# Mutating a minibinder against a pyridoxamine 5'-phosphate oxidase domain protein

The target is a pyridoxamine 5'-phosphate oxidase N-terminal domain-containing protein from Oceanospirillaceae.

Target sequence: MKAESVDLNAAAADFSVFVASFNSVILSTVNADGLPEASYAPCIQQDGCFYVYVSELASHTRNLLDRPQASLLFIEPETEARNLFARKRATLEISARNIERESQQWLVVLSAMETKLGNTVSVIRGLKDFHLLELKPRKATFVTGFGKAFELHGAQLKEISHISRR

Starting binder sequence: MDEEALRRVLSMSPEEYRRFFKRLERKVKEIPKGRSLTIAEMAEGLKGDPIVLTIFKLIVKSI

This is the structural model for those sequences.
Amino acid sequence: MKAESVDLNAAAADFSVFVASFNSVILSTVNADGLPEASYAPCIQQDGCFYVYVSELASHTRNLLDRPQASLLFIEPETEARNLFARKRATLEISARNIERESQQWLVVLSAMETKLGNTVSVIRGLKDFHLLELKPRKATFVTGFGKAFELHGAQLKEISHISRR
Amino acid sequence: MDEEALRRVLSMSPEEYRRFFKRLERKVKEIPKGRSLTIAEMAEGLKGDPIVLTIFKLIVKSI
């Protein structure tokens, strides 16, 4: 008997669509005391990285500038979940990098961010207490249901495998 | 933060909020090209309009 096989190509496509459906991300960062902090920020994706534009007033900004290893969570709303114990979600290990204000990359990303996230970006983009952080993923875990967990890794997360306890 | 202005902002309708937000956008667009400000400098420039200033402060503290 052939067990229901896991279609890795379909899972990889589903991961890309799922993550792309979000305009904000939940952040897990580490503060100066080594303690975890949960927060969120509006975000966009460009060329396999995520970008957030965050102020010096928020602790996650200093956390990421000083301790660039962090985790991202994208998770479906509870009201859309078929089962709360298996909510569709993606967890990403990332490294943060501060993008120089007014660099070519900064200008491209801020313009894309303004287009995608709206006029609040127009208000804050010129404030130099804000930092554009590139969040480059190294590894991701994607869960679509019970027994349907996948790991993505490698360059631009192109390699995918099914997570099995056996 | 101005408590009377905060009370006004927290109680305003979505339509009223959009009107004040557009006023904030216009003030931001008046900043000369090539110039960037700190949050404190922008707030100083807005102090003549307590409602707009309050909206600005809430935005920057939320992000």

All structures and effects described here come from a prediction model rather than from measurement, so real binding may differ.

## 1. What happens when E25L is combined with I31V?

Both positions lie in the binder's second helix. E25 rests against the target's N119 and hydrogen bonds to it, while I31 has no lasting contact with the target.

The pair is predicted to stabilize the complex, and this variant becomes the parent sequence. L25 gives up the hydrogen bond but lies against both N119 and V123 of the target helix, and V31 stays out of the interface. Covering the nonpolar V123 with leucine may be worth more than the polar bond, though neither mutation is tested alone.

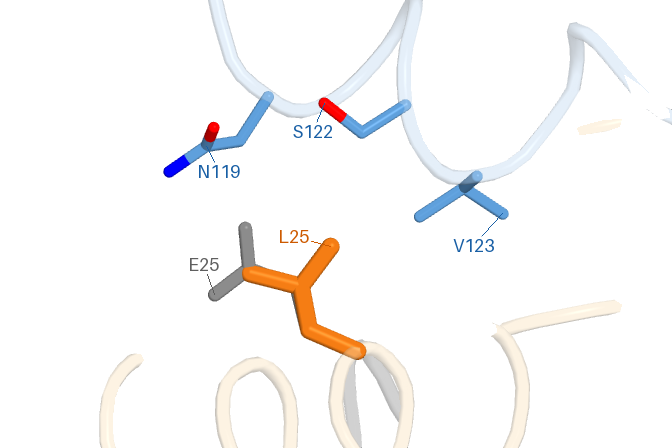
E25L beside target N119, S122 and V123, with the old side chain in gray, the new one in orange and the target's residues in blue. In every panel, a dashed line is a polar contact in that particular model; the discussion ignores those that don't recur across predictions.

## 2. How does the binder respond to M42L and I63H?

M42, in the third helix, touches the target's L127. I63, the binder's last residue, sits against the target's I124 and F130.

Predicted affinity hardly moves, so the parent sequence stays. L42 keeps the contact with L127. H63 leaves its hydrophobic partners for the target's P42 and forms hydrogen bonds involving the backbone with target S55 and H60, perhaps an even trade.

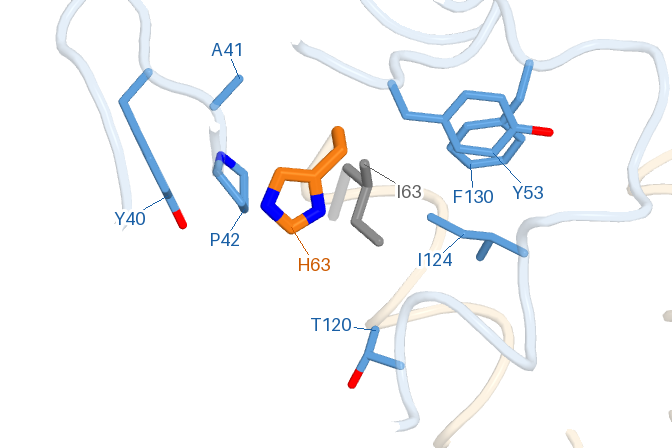
I63H among target residues including P42, I124 and F130.

## 3. What do F21Y and L37Q do together?

F21, in the second helix, lies on the target's N119 and V123. L37, in the following loop, pairs its backbone with that of target G126 and K128.

The calculation disfavors this variant, and it is dropped. Y21 keeps its neighbors and adds hydrogen bonds to target T120, and Q37 preserves the backbone pairing, but binder V60 slips off target F130. New hydrogen bonds need not be a gain, since a polar group must shed water to form them. Either mutation could carry the cost.

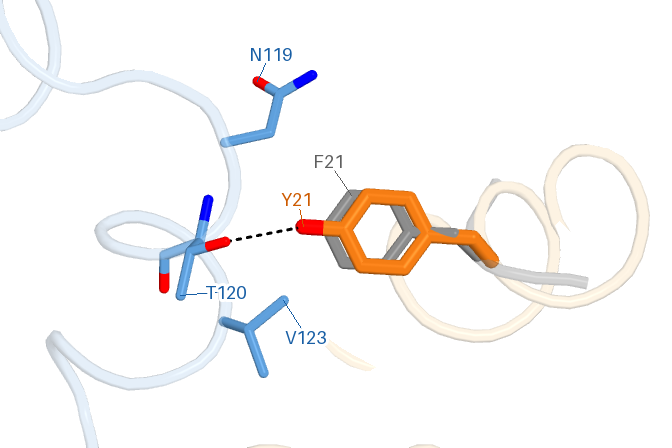
F21Y beside target N119, T120 and V123.

## 4. What is the effect of S36T with K61R?

The binder's loop residue S36 touches target K128. K61, in the fourth helix, only grazes target L57.

No real change in affinity is expected, and the parent sequence is retained. T36 still meets K128, R61 has no persistent partner, and binder T38 picks up target D129. Both substitutions are conservative, which probably explains the similar result.

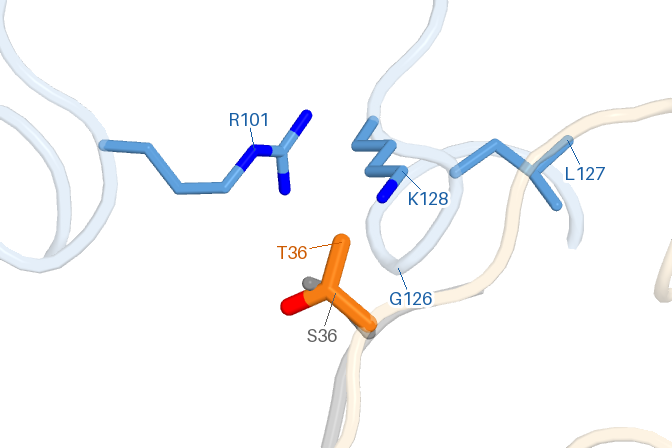
S36T with target R101, G126, L127 and K128.

## 5. How do F20N, K61R and I63M fare as a set?

F20, in the second helix, makes no regular contact with the target. K61 brushes target L57, and I63 rests on target I124 and F130.

Predicted affinity increases, and all three mutations enter the parent sequence. N20 and R61 stay clear of the target, while M63 has the same partners as isoleucine. The contacts do not explain the gain, and no single mutation can be credited.

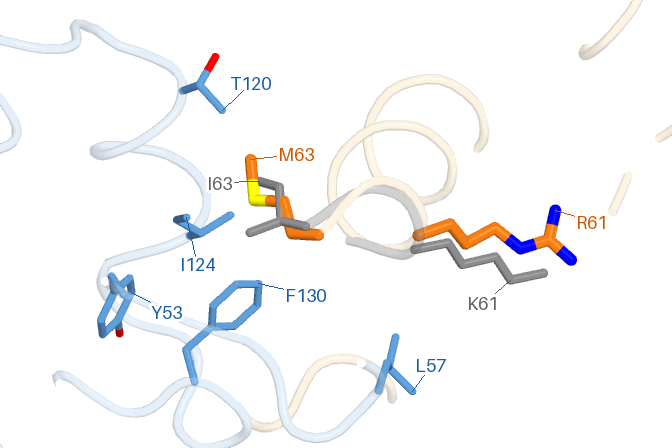
I63M and K61R with target residues including L57, I124 and F130.

## 6. What follows from P32A and S36Y?

P32, in the binder's second helix, is out of contact with the target. The small S36 now only skims target R101, G126 and K128.

This variant is expected to be a stronger binder and takes over as the parent sequence. Y36 lies against R101, E102, G126 and K128 and hydrogen bonds to E102. A32 remains outside the interface. Binder L25 gains target S122, while V28 loosens from V123. The ring plausibly covers surface that serine cannot reach, though removing a helical proline may also contribute.

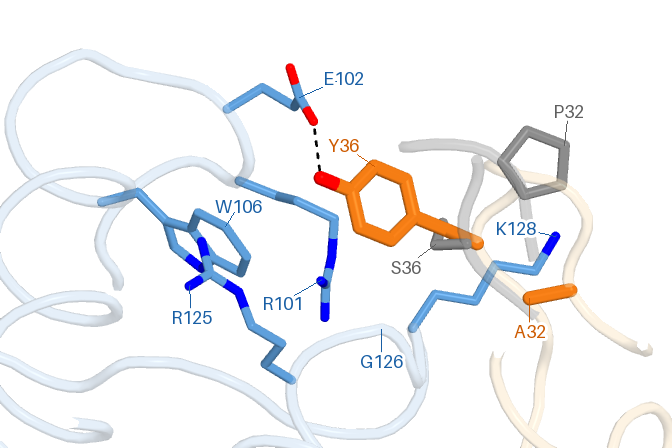
S36Y and P32A with target residues including R101, E102, G126 and K128.

## 7. What does alanine do in L25A and V60A?

Binder L25 covers target N119, S122 and V123. V60, in the fourth helix, lightly touches target S55, L57, I124, L127 and F130.

The change is predicted to destabilize the complex and is not kept. A25 scarcely reaches V123, and A60 only brushes S55, L57 and F130. Binder F21 and M63 find extra contacts, evidently without making up the difference. Position 25 is the likelier cause because it gives up much closer packing.

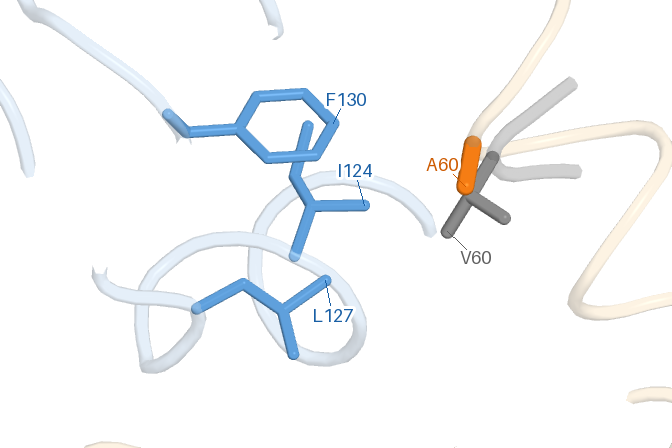
V60A near target I124, L127 and F130.

## 8. How does L24F paired with L37I turn out?

L24, in the binder's second helix, presses on target V123. L37 holds target G126 and K128 through its backbone.

Predicted affinity decreases sharply, leaving the parent sequence in place. Both new residues keep those contacts, but binder F21 loses V123 and L25 loses S122. The larger ring at 24 may push its neighbors off the target helix, although an effect of the branched I37 cannot be excluded.

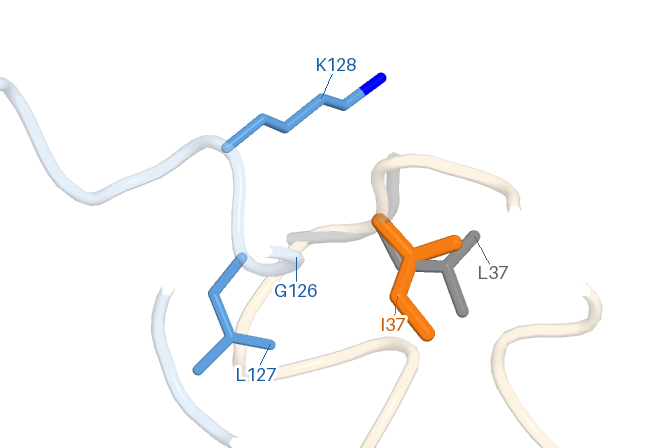
L37I alongside target G126, L127 and K128.

## 9. What comes of V28L and Y36E?

V28, in the second helix, is at the edge of contact with target V123. Y36 spans target R101, E102, G126 and K128 and hydrogen bonds to E102.

These mutations are expected to hurt and are discarded. L28 now packs against V123, but binder L25 loses N119. E36 still touches K128 and forms a salt bridge with R101, yet it also brings a negative charge close to E102. Repulsion and the missing ring may outweigh the salt bridge on this patch of mixed charge.

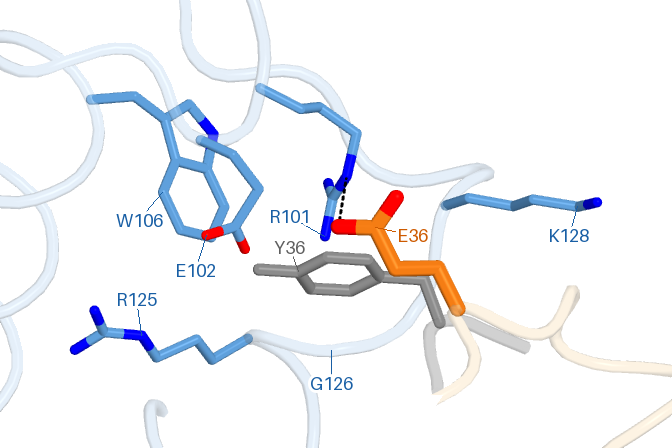
Y36E with target residues including R101, E102 and K128.

## 10. Where do K57L and M63L lead?

The binder's K57, in the fourth helix, has no consistent target partner. M63 lies on target I124 and F130.

The calculation finds little difference, so the parent sequence is unchanged. Binder L57 also stays off the target, and L63 meets the same residues as methionine. That patch seems to accept either aliphatic side chain.

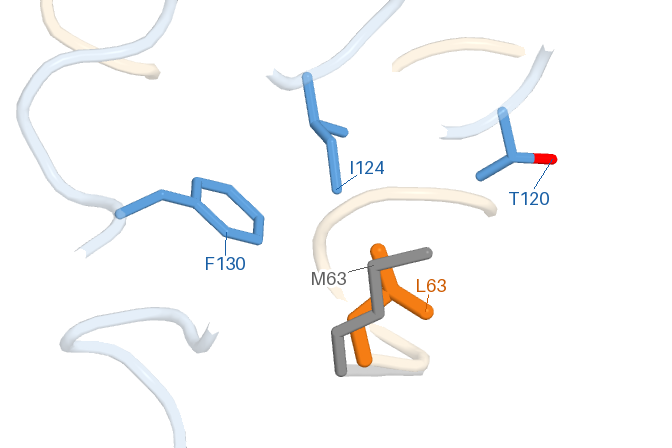
M63L beside target T120, I124 and F130.

## 11. What is the result of E41R with F56H?

E41, in the binder's third helix, makes glancing contact with target K128. F56, in the fourth, sits on target V123 and L127.

The variant is strongly disfavored by the calculation and is set aside. The model cannot place it reliably on the target, so its contacts are unknown. Histidine is a polar partner for a hydrophobic patch, and arginine puts a positive charge near K128. Either could be responsible.

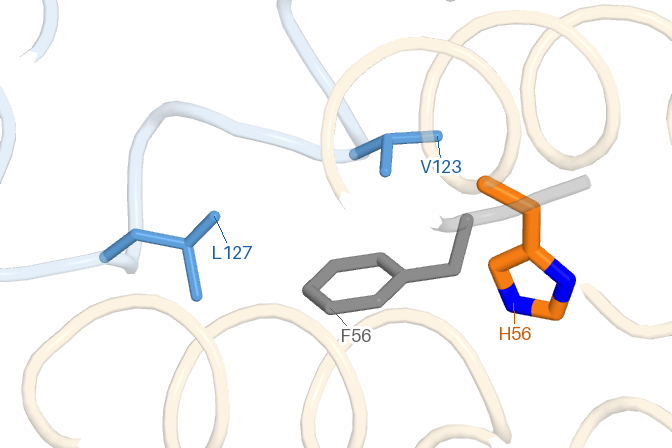
F56H, laid onto the parent sequence's pose, with target V123 and L127.

## 12. How do L37V, V60A and M63Q combine?

Binder L37 pairs its backbone with target G126 and K128. V60 skims the target surface around L127 and F130, and M63 rests on target I124 and F130.

Predicted affinity is about level, and the parent sequence carries on. V37 keeps the pairing and A60 remains peripheral. Q63 loses I124, retains F130 and adds a backbone hydrogen bond to target H60. Since V60A is tolerated here, L25A looks more likely to explain variant 7.

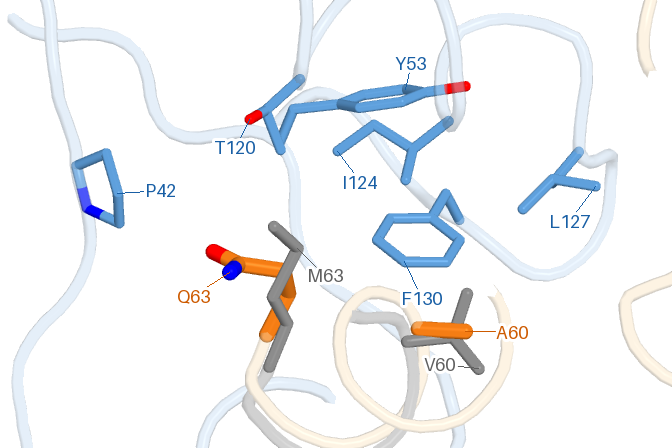
M63Q and V60A with target residues including I124, L127 and F130.

## 13. What do L24F, L25F and I39V add up to?

Binder L24 touches target V123, and L25 covers N119, S122 and V123. I39, in the third helix, nestles against target L57, D129 and F130, with a backbone hydrogen bond to D129.

A much weaker binder is expected, and none of the mutations is kept. F24 still meets V123, but F25 loses S122 and binder F21 loses both N119 and V123. V39 holds only D129. As in variant 8, L24F coincides with F21 pulling away, which suggests crowding, and the shorter V39 probably adds to the loss.

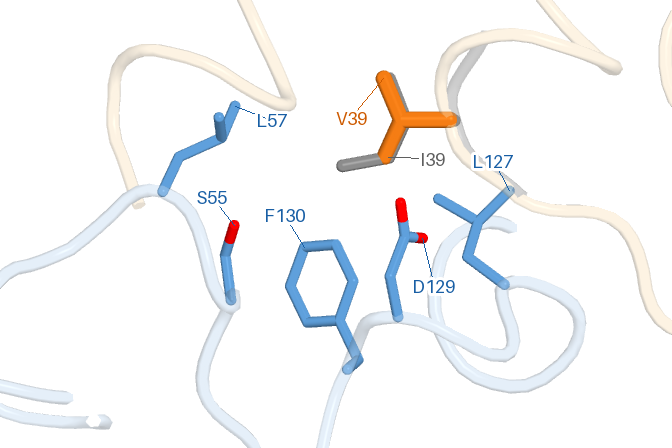
I39V with target residues including L57, D129 and F130.

## 14. What happens with aromatic rings at L37W and M63F?

Binder L37 makes backbone hydrogen bonds with target G126 and K128, and M63 contacts target I124 and F130.

The calculation disfavors the pair, so the parent sequence stands. W37 preserves the backbone bonds, but its neighbor T38 loses K128. F63 keeps its partners, adds target P42 and pairs its backbone with target S55. Because position 63 has accepted varied residues, a bulky tryptophan disturbing the loop is the more plausible cause.

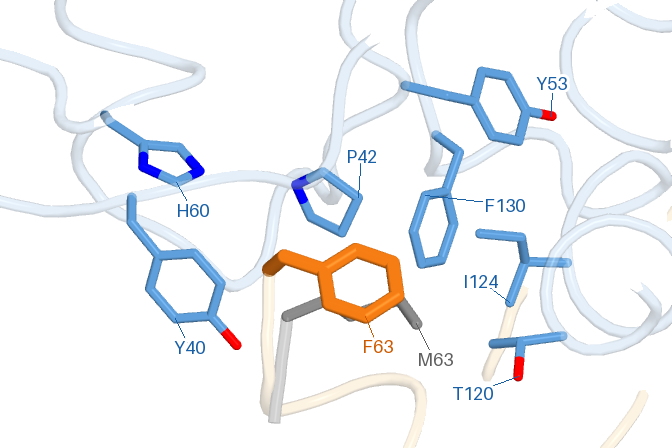
M63F among target residues including P42, I124 and F130.

## 15. How does the complex respond to T38I and V60L?

T38, in the binder's loop, lies against target K128 and D129. V60 makes only light contacts, including target I124, L127 and F130.

The mutations are predicted to destabilize the complex severely and are left behind. No dependable binding pose emerges. Isoleucine removes a hydroxyl beside charged residues, and leucine may be too large for a site that accepts valine or alanine, but both explanations are tentative.

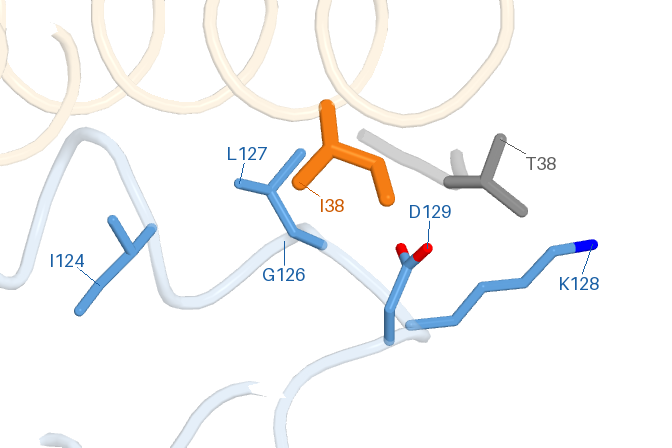
T38I, placed on the parent sequence's pose, with target residues including K128 and D129.

## 16. What does F21Y do alongside E41Y?

Binder F21 rests on target N119 and V123, while E41 just reaches target K128.

Predicted affinity falls steeply, and the variant is not adopted. Its position on the target is too uncertain to read contacts from. F21Y still gave a defined complex in variant 3, so the loss of E41, perhaps of its attraction to K128, may contribute.

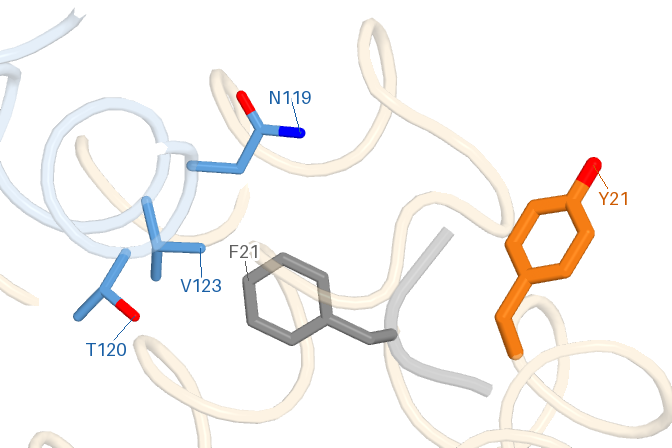
F21Y, overlaid on the parent sequence's pose, with target N119, T120 and V123.

## 17. What is the outcome of Y36L with I39V?

Binder Y36 covers target R101, E102, G126 and K128, hydrogen bonding to E102. I39 contacts target L57, D129 and F130.

This variant is expected to be a weaker binder and is passed over. L36 loses E102 altogether, V39 no longer reaches L57, and binder L37 loses its backbone bond to G126. Both replacements are shorter and give up a partner, so they may share the cost.

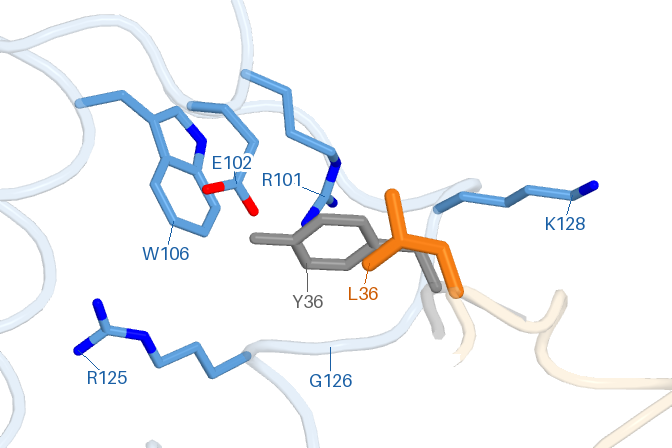
Y36L with target residues including R101, E102, G126 and K128.

## 18. How do F21M and E41L fare together?

Binder F21 lies across target N119 and V123, and E41 sits at the fringe of target K128.

The pair is expected to hurt greatly, and the parent sequence is kept. M21 touches N119 but not V123, and L41 is out of contact. Binder M63 gains target S55 and T120. Losing cover over V123 is one likely cause. Every replacement of E41 also accompanies a large predicted loss, hinting at a role in charge balance or the binder's own fold, though it is never changed alone.

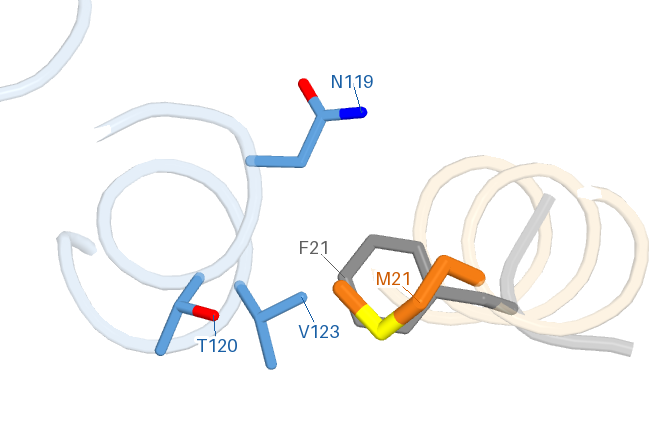
F21M beside target N119, T120 and V123.

## The final design

The best design is variant 6, carrying F20N, E25L, I31V, P32A, S36Y, K61R and I63M. The calculation strongly favors it over the start and is confident in its interface.

Final binder sequence: MDEEALRRVLSMSPEEYRRNFKRLLRKVKEVAKGRYLTIAEMAEGLKGDPIVLTIFKLIVRSM

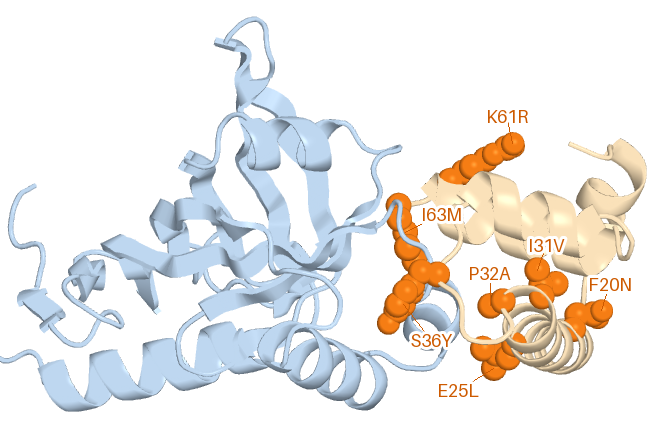
The whole final complex, with the target in pale blue, the binder in pale orange and the side chains that differ from the start as orange spheres.

## What does this target want from a binder?

The predictions favor hydrophobic cover over the target's V123 and L127, supplied by binder F21, L24, L25, M42 and F56. Fit appears to matter more than bulk: leucine is preferred at 24 and 25 and phenylalanine at 21 and 56, while 42 accepts methionine or leucine.

Along the target loop from G126 to D129, they favor backbone hydrogen bonds from binder positions 37 and 39. Leucine or valine suits 37, threonine is the safe choice at 38, and isoleucine at 39 reaches target L57 and F130. Tyrosine does best at 36, where it covers R101 and K128 and hydrogen bonds to E102. Position 63, by target I124 and F130, is permissive, and 60 seems best kept small.

The calculations argue against enlarging 24 or 60, trimming 25 or 39, adding polarity at 21 or 56, placing a negative charge at 36 or tryptophan at 37, and replacing E41. Since every variant combines mutations, these preferences for individual positions remain inferences.